# Shaping a minibinder against a DUF4325 protein

The target was a bacterial DUF4325 domain-containing protein: MDEVKVNIFSIVGQEDCTLPEDGDKVYKTIQKILNENKKASLSFLHVNKLTTAFLNNAIGKLYGEFDENKIKESLSVQDLSDSGKVRLKRVTTNAKNYFKNPEQIRASIQEILGEDDGE

The starting design was a 93-residue minibinder: MKKIKFLSAEEQREEIKEMVKGNPKLAKDFEELLESAKSLSYDPFDDGIIKSFQKKLKKLVKRMEKEGVSFYGIYVFFLEVLSLVKRRIKEKQ

Predicted starting complex, target first:
């Protein structure tokens, strides 16, 4: 089965993976691999700082385009610290919940924020 | 003794700060929200404090939309803030 190693450090060009736009670069790389029906193996080797903002754009957004089972079968992660694993788990859990029904999520947030009907 | 499998409250706060770091107005709004969240964690049943927190959170969400943050991004921010507040309330118990 075809597998492509994705070196996050090489795509971002630095050890700090904190910017949403750098996350988008990683997203596009993974997207191409999955669209070719290949597996993507993400390596976090040499990544020093990692934020959920980066991970939401790099990985979380995949759940808006690809089925959860496709991602589960086609995407693997290597060299992630314990702290990075916690961040990634939060990102993927929240992304799955969001993309199941974004309109329901939007409605729930608006209700919690207390909309003024302004009639 | 302790296994580090979760972000600490301070680490979580820093994550949210990174989301707004490049925008001074968002950063200021976030700090005001955190002060309101602290008050709410001590008095979670006070209607005035609840409404103040909701108002500040709503204002911040609207600014994020104006700055072009996607609704997915707003959702994850919203969840992190509520998780922080919920954590502080549990710590009082």
């Amino acid at each position: 089965m075809d597998e492509v190693k994705v070196n996050i450090f090489s795509i971002v060009g630095q050890e700090d993976c904190t910017l949403p736009e750098d996350g988008d670069k990683v997203y596009k790389t993974i997207q191409k691999i999955l669209n070719e029906n290949k597996k993507a193996s993400l390596s976090f080797l040499h990544v020093n700082k990692l934020t959920t903002a980066f991970l939401n754009n790099a990985i979380g957004k995949l759940y808006g385009e690809f089925d959860e089972n496709k991602i589960k079968e086609s995407l693997s992660v290597q060299d992630l610290s314990d702290s990075g694993k916690v961040r990634l788990k939060r990102v993927t859990t929240n992304a799955k919940n969001y993309f199941k029904n974004p309109e329901q999520i939007r409605a729930s947030i608006q209700e919690i924020l207390g909309e003024d009907d302004g009639e | 003794m302790k296994k580090i499998k979760f972000l600490s409250a301070e680490e979580q706060r820093e994550e949210i700060k990174e989301m707004v770091k490049g925008n001074p107005k968002l950063a200021k709004d976030f700090e005001e929200l955190l002060e309101s969240a602290k008050s709410l964690s001590y008095d979670p049943f006070d209607d005035g404090i609840i409404k103040s927190f909701q108002k500040k959170l709503k204002k911040l969400v609207k600014r994020m939309e104006k700055e072009g943050v996607s609704f997915y991004g707003i959702y994850v921010f919203f969840l992190e803030v509520l998780s922080l507040v919920k954590r502080r309330i549990k710590e009082k118990q």

The site was mostly helical. It took in the target's Thr51 to Lys61, a stretch from Ser83 to Phe99 that included Arg87 and Arg90, and a helix bearing the hydrophobic Ile109, Ile112 and Leu113. The binder met it with helices 1, 3 and 4 and its opening loop.

Every structure and binding outcome here was computed from models, and none was measured. Each mutant was built on the best design so far, the incumbent, and compared with it. The mutations were always in the binder.

## Along the binder's helices

We began with Glu18 to Asp and Lys58 to Ile. Glu18 had formed a salt bridge with target Lys49 and rested on target Thr51, while Lys58 lay against target Leu113. Computed binding held level, so the starting design stayed. The shorter Asp lost the bridge, and Ile kept the Leu113 contact while adding target Asp117. Either the bridge mattered little or the changes offset each other.

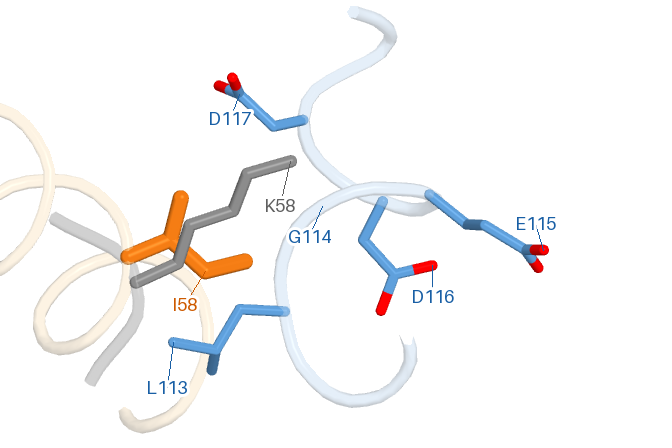
Lys58 to Ile near target Leu113 and Asp117, with the old side chain gray, the new one orange and target residues blue. Here and below, any dashes link polar atoms that lie close in one sampled model; a bond that most other predictions lack is treated as absent in the text.

Next came Tyr75 to Thr and Leu79 to Ser. Tyr75 had nestled among the target's Asn94, Tyr98, Ile105 and Ile109, and Leu79 had touched Asn94. Computed binding went down, and the pair was dropped. The complex could not be modelled reliably, but two small polar side chains probably left that surface poorly covered.

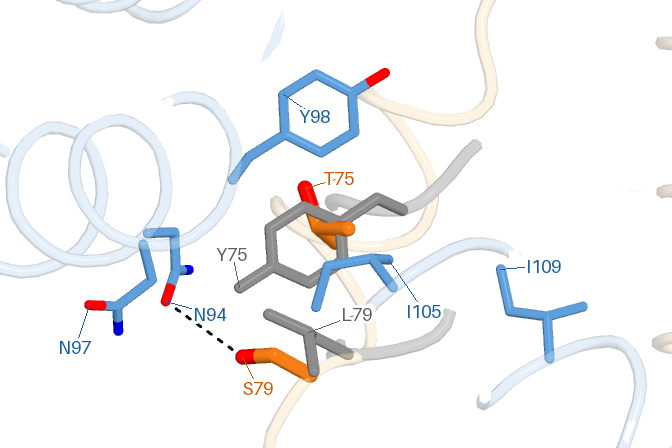
Tyr75 to Thr and Leu79 to Ser beside target Asn94, Tyr98, Ile105 and Ile109.

The following mutant combined Glu15 to Ser, Lys58 to Pro, Phe71 to Leu and Val76 to Ala. On the target, Glu15 had touched Thr51, hydrogen-bonded to Thr52 and paired with Arg87. Lys58 had met Leu113, Phe71 had covered Tyr98, Arg106 and Ile109, and Val76 had touched Asn56. The predicted loss was large, and all four were discarded. No dependable pose emerged. The missing charge, reduced packing or a proline within helix 3 could each have contributed.

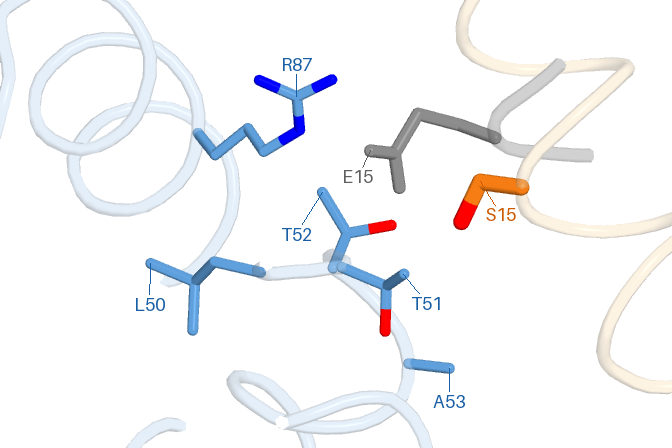
Glu15 to Ser near target Thr51, Thr52 and Arg87, with the mutant laid onto the earlier design's pose.

## Around the target's Tyr98

Tyr72 to Phe removed a single hydroxyl. The tyrosine had hydrogen-bonded to target Asn56 in a pocket also lined by Gly60, Lys61, Ala95, Tyr98 and Phe99. The mutant was on a par by the score and was not kept. The pose shifted and the hydrogen bond went, but Phe touched the same pocket residues, suggesting that the ring mattered more than its hydroxyl.

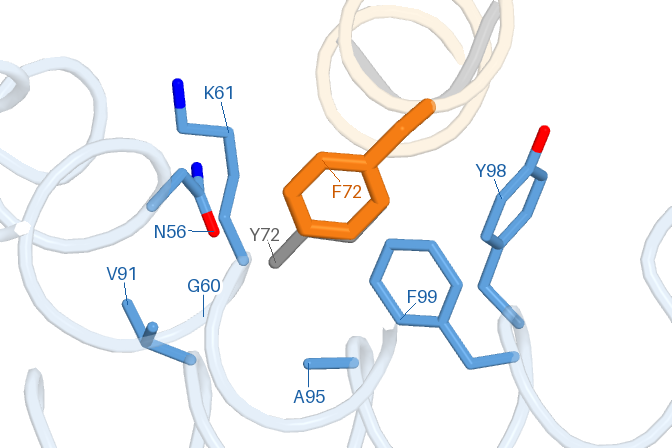
Tyr72 to Phe among target Asn56, Gly60, Lys61, Ala95, Tyr98 and Phe99.

Then came Gln54 to Lys with Phe71 to Tyr. Gln54 had hydrogen-bonded to the backbone of target Ile112, and Phe71 had lain across target Tyr98, Arg106 and Ile109. Computed binding went up, making this the incumbent. Lys54 only grazed the target, Tyr71 kept Tyr98 and Arg106, and the binder's Tyr72 gained a backbone hydrogen bond with Tyr98. The rings may have settled more favorably, though neither mutation was tested alone.

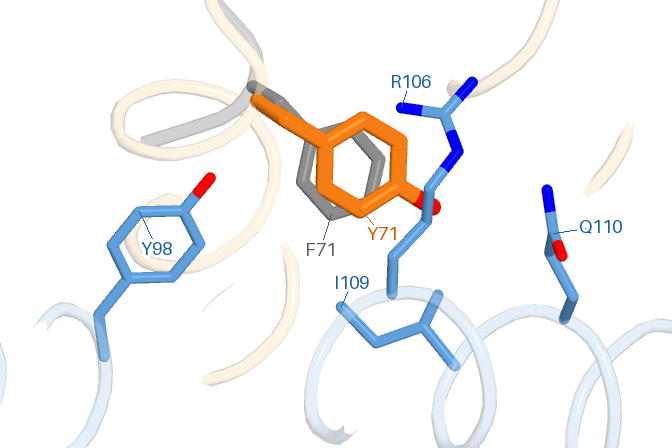
Phe71 to Tyr beside target Tyr98, Arg106, Ile109 and Gln110.

Tyr72 to Phe returned, now with Glu15 to Asp and Gly73 to Glu. Tyr72 had filled its pocket, Glu15 had held target Thr51, Thr52 and Arg87, and Gly73 had lacked a steady partner. The trio was predicted to boost binding and was carried forward. Asp15 preserved the salt bridge and hydrogen bonds, Phe72 kept the packing, and Glu73 brushed target Pro20 and Asn57. Since Phe72 had been neutral earlier, the acidic substitutions or the combination were the likelier cause.

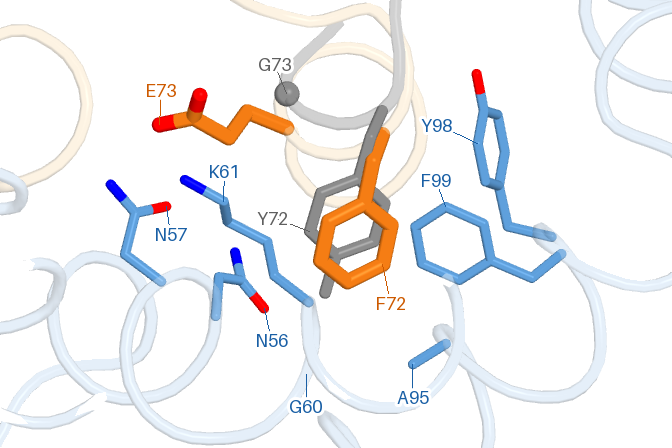
Tyr72 to Phe and Gly73 to Glu near target Asn56, Asn57, Tyr98 and Phe99.

The next mutant carried Leu7 to Gln, Glu65 to Phe and Phe72 to Lys. Leu7 had leaned on target Arg87, Glu65 had paired with target Arg106, and Phe72 had occupied the pocket. Computed binding fell sharply, and the incumbent stood. With no trustworthy pose, the cause was uncertain. One suspect was the positive charge placed in a largely nonpolar pocket beside target Lys61.

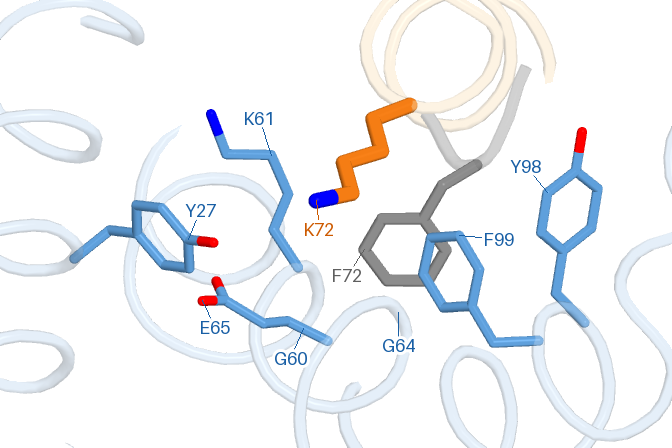
Phe72 to Lys near target Gly60, Lys61, Tyr98 and Phe99.

## Near the target's Thr52, Arg87 and Arg90

Lys3 to Phe, Leu7 to Val and Leu79 to Phe came together. Lys3 had made no lasting contact, Leu7 had touched target Arg87, and Leu79 had skimmed target Asn94. Predicted binding was essentially unchanged, and none was retained. Phe3 found no partner, Val7 still met Arg87, and Phe79 reached target Ile109. These positions seemed tolerant of other hydrophobic side chains.

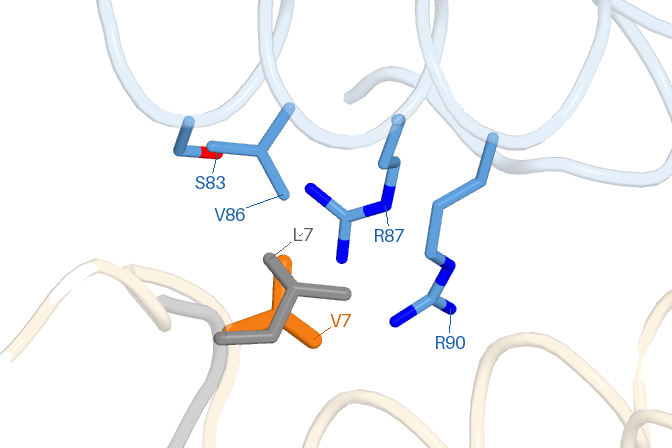
Leu7 to Val beside target Ser83, Val86, Arg87 and Arg90.

Gln12 to Arg changed a residue that had only brushed target Arg90. The score was much the same, so Gln stayed. The new arginine brought like charges together, and some binder contacts with target Thr51 and Thr52 lapsed. Perhaps a flexible side chain at the rim could accommodate the repulsion.

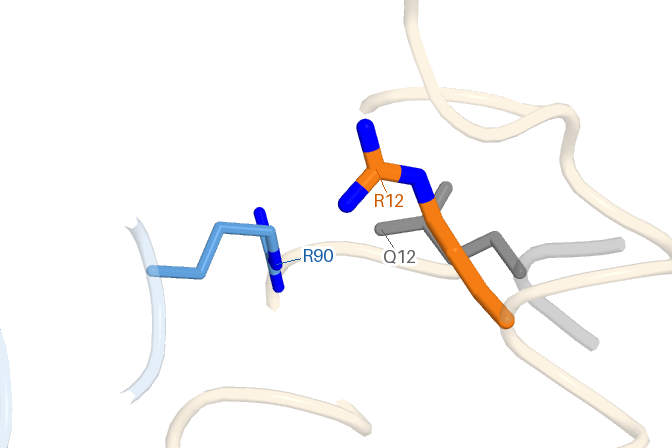
Gln12 to Arg near target Arg90.

Four mutations followed: Glu11 to Gln, Glu18 to Gly, Met19 to Tyr and Arg88 to Leu. On the target, Glu11 had grazed Arg87, Glu18 had engaged Lys49 and Thr51, and Met19 had covered Thr52 and Ala53. Arg88 had no steady partner. This set brought a predicted gain and became the incumbent. Tyr19 lay on Ala53 and hydrogen-bonded to target Asn56, while Gln11 and Gly18 made only light contact and Leu88 none. The tyrosine offered a plausible but unproven explanation, and the Lys49 bridge again looked dispensable.

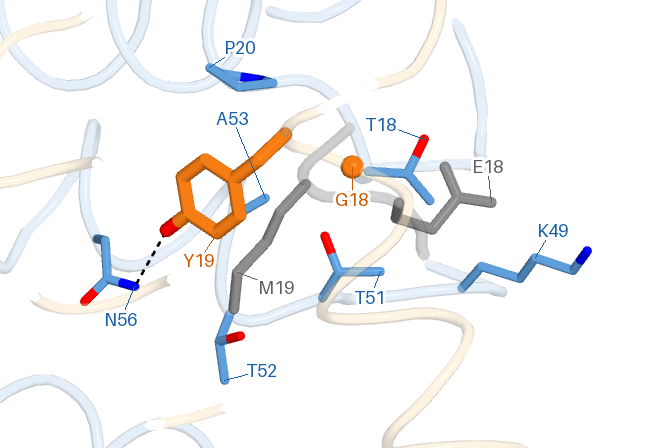
Met19 to Tyr and Glu18 to Gly near target Lys49, Thr51, Thr52, Ala53 and Asn56.

Phe6 to Val was paired with Glu80 to Gln. Phe6 had skimmed target Val86, and Glu80 had formed a salt bridge with target Arg90. The mutant was inferior by the score and was set aside. Val6 still skimmed Val86, while Gln80 left Arg90 and hydrogen-bonded to target Thr52. Removing a negative charge near the target's arginines may have been the cost.

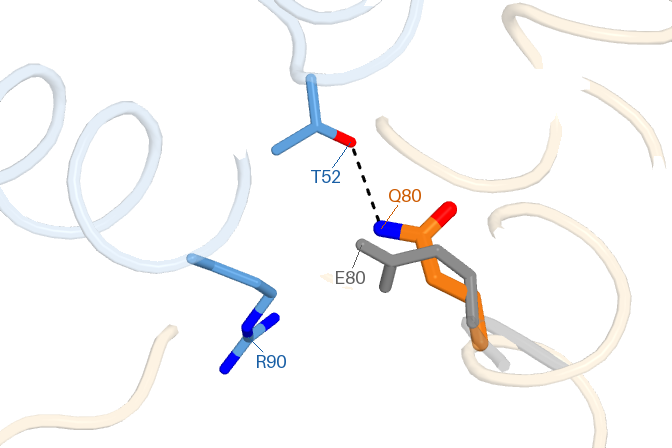
Glu80 to Gln near target Thr52 and Arg90.

## Helix 4 and the target's hydrophobic patch

Phe78 to Tyr added a hydroxyl to a ring that had packed against target Ile109, Ile112 and Leu113. Computed binding rose, and Tyr78 was kept. Its own contacts became lighter. Elsewhere, binder Tyr71 and Glu80 gained hydrogen bonds to target Gln110 and Asn56 respectively, while the salt bridges to target Arg90 and Arg106 disappeared. The gain belonged to this one mutation, but the contacts did not clearly explain it.

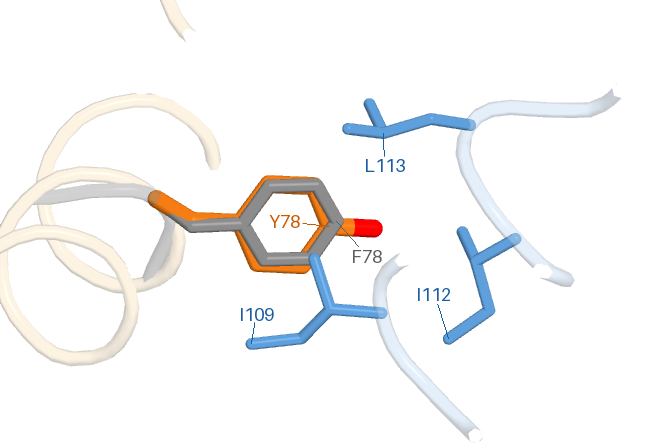
Phe78 to Tyr beside target Ile109, Ile112 and Leu113.

Next were Phe6 to Arg and Val76 to Pro. Phe6 had lightly touched target Val86, and Val76 had rested on target Asn56. The pair proved superior by the score and took over as incumbent. Arg6 had no steady contact, and Pro76 just reached target Asn56 and Asn94. Binder Tyr71 regained target Ile109, and binder Lys21 hydrogen-bonded to target Thr18. Proline constrains the backbone and may have adjusted how helix 4 sat, though its effect could not be separated from that of Arg6.

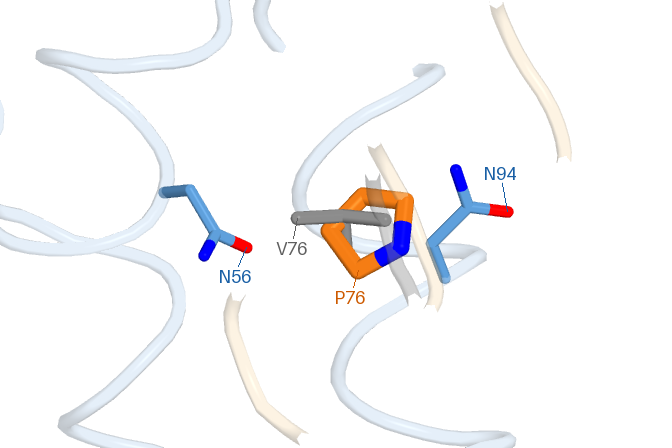
Val76 to Pro near target Asn56 and Asn94.

## The rim of the interface

Ser52 to Glu altered a helix 3 residue with no steady target contact. Computed binding stayed flat, and Ser remained. Glu found no partner either, which probably explained the result.

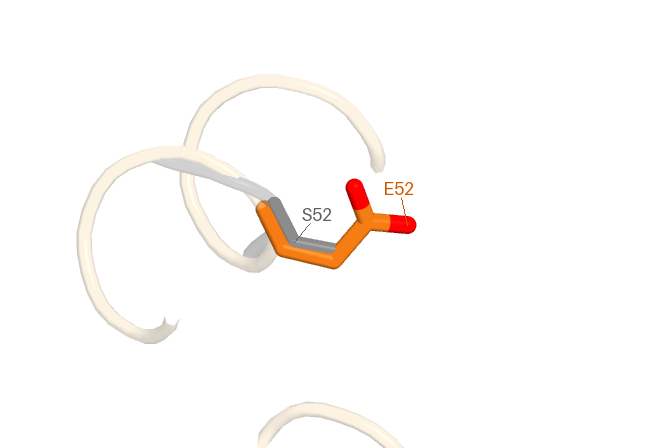
Ser52 to Glu, with no target residue close enough to be drawn.

Another mutant combined Lys5 to Asp, Lys62 to Asp and Leu84 to Tyr. Of the old residues, only Lys5 had grazed the target, at Val86. There was no clear predicted gain or loss, and the incumbent stayed. Asp5 still grazed Val86, Tyr84 made no contact, and Asp62 hydrogen-bonded to target Gln110. Binder Glu65 also recovered its bridge to target Arg106. Such polar contacts may have added little because water competes for them.

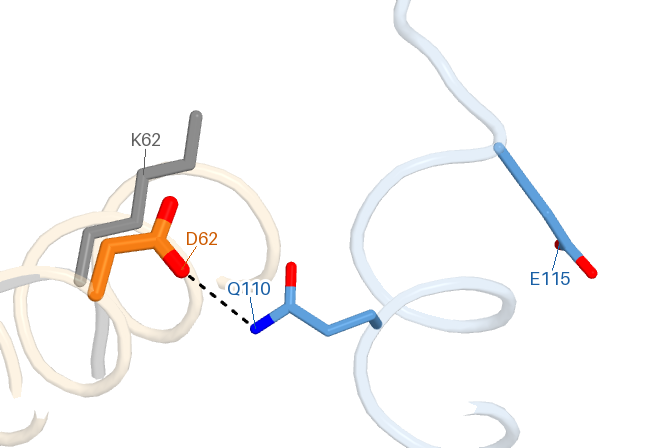
Lys62 to Asp near target Gln110 and Glu115.

Ile4 to Lys replaced a loop residue that had packed against target Val86. The mutant tied by the score and was not adopted. Lys lost the contact, suggesting that it had contributed little.

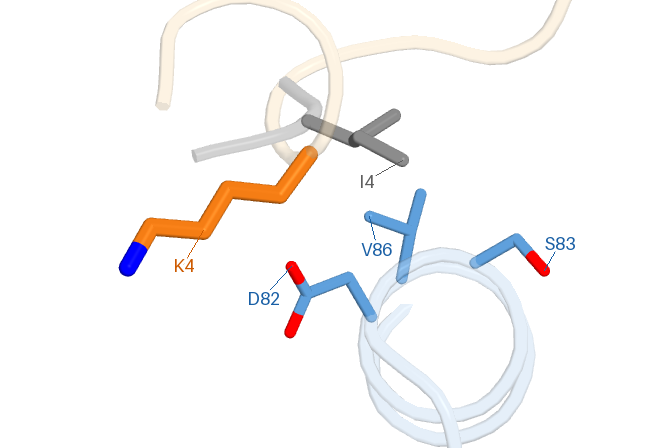
Ile4 to Lys near target Asp82, Ser83 and Val86.

Gly22 to Ser added a side chain at a loop position with no regular partner. Computed binding hardly moved, so Gly stayed. Ser hydrogen-bonded to target Glu21, apparently another peripheral bond of little value.

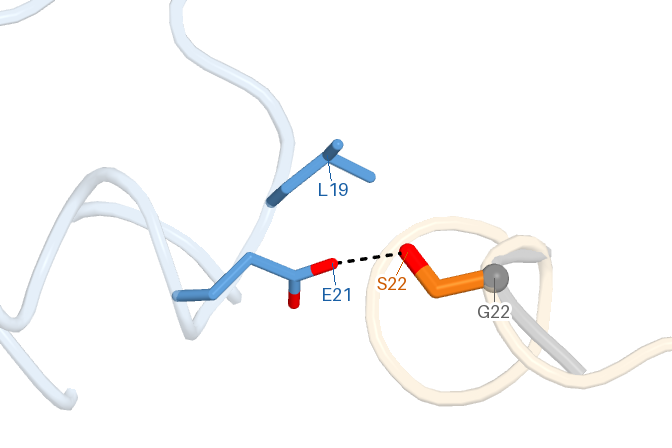
Gly22 to Ser beside target Leu19 and Glu21.

## Between the target's Asn56 and Tyr98

Tyr71 to Phe was combined with Pro76 to Phe. Tyr71 had covered target Tyr98, Arg106 and Ile109, and Pro76 had brushed target Asn56 and Asn94. The pair was predicted to diminish binding and was rejected. Phe71 added target Ile105, and Phe76 pressed against Asn56, Asn94 and Ala95. However, binder Phe72 lost its contact with target Ala95 and its backbone hydrogen bonds with Asn56 and Tyr98. The bulky Phe76 may have crowded it, although the missing hydroxyl at 71 could also have mattered.

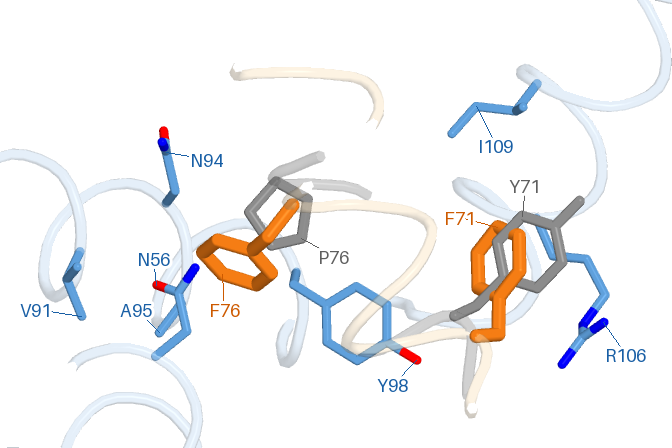
Tyr71 to Phe and Pro76 to Phe among target Asn56, Asn94, Ala95, Tyr98, Arg106 and Ile109.

## What this target wants

The best design overall was the incumbent that arose from Phe6 to Arg and Val76 to Pro. It was far superior to the start by the score, with a confidently modelled interface.

Its sequence was: MKKIKRLSAEQQREDIKGYVKGNPKLAKDFEELLESAKSLSYDPFDDGIIKSFKKKLKKLVKRMEKEGVSYFEIYPFYLEVLSLVKRLIKEKQ

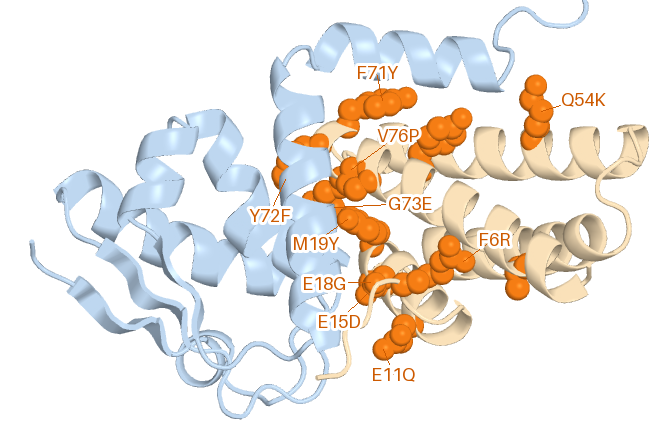
The whole final complex, with the target pale blue, the binder pale orange and side chains that differ from the start as orange spheres.

The predictions favored an aromatic face on binder helix 4. That meant Phe or Tyr at 72 in the pocket between target Asn56 and Phe99, Tyr71 and Tyr75 around target Tyr98 and Ile109, and Tyr78 against target Ile109 and Leu113. Binder Leu57, Lys58 and Val61 completed the packing on Leu113.

They also favored an acid at binder position 15, facing target Thr52 and Arg87. Binder Tyr19, Glu73, Pro76 and Glu80 featured in the best design too, though none was tested alone. Extra polar contacts at the rim brought little predicted benefit.

The changes to avoid, all inferred from combined mutations, were a positive charge at 72, small polar residues at 75 and 79, a bulky ring at 76, proline at 58, and loss of the acid at 15 or 80.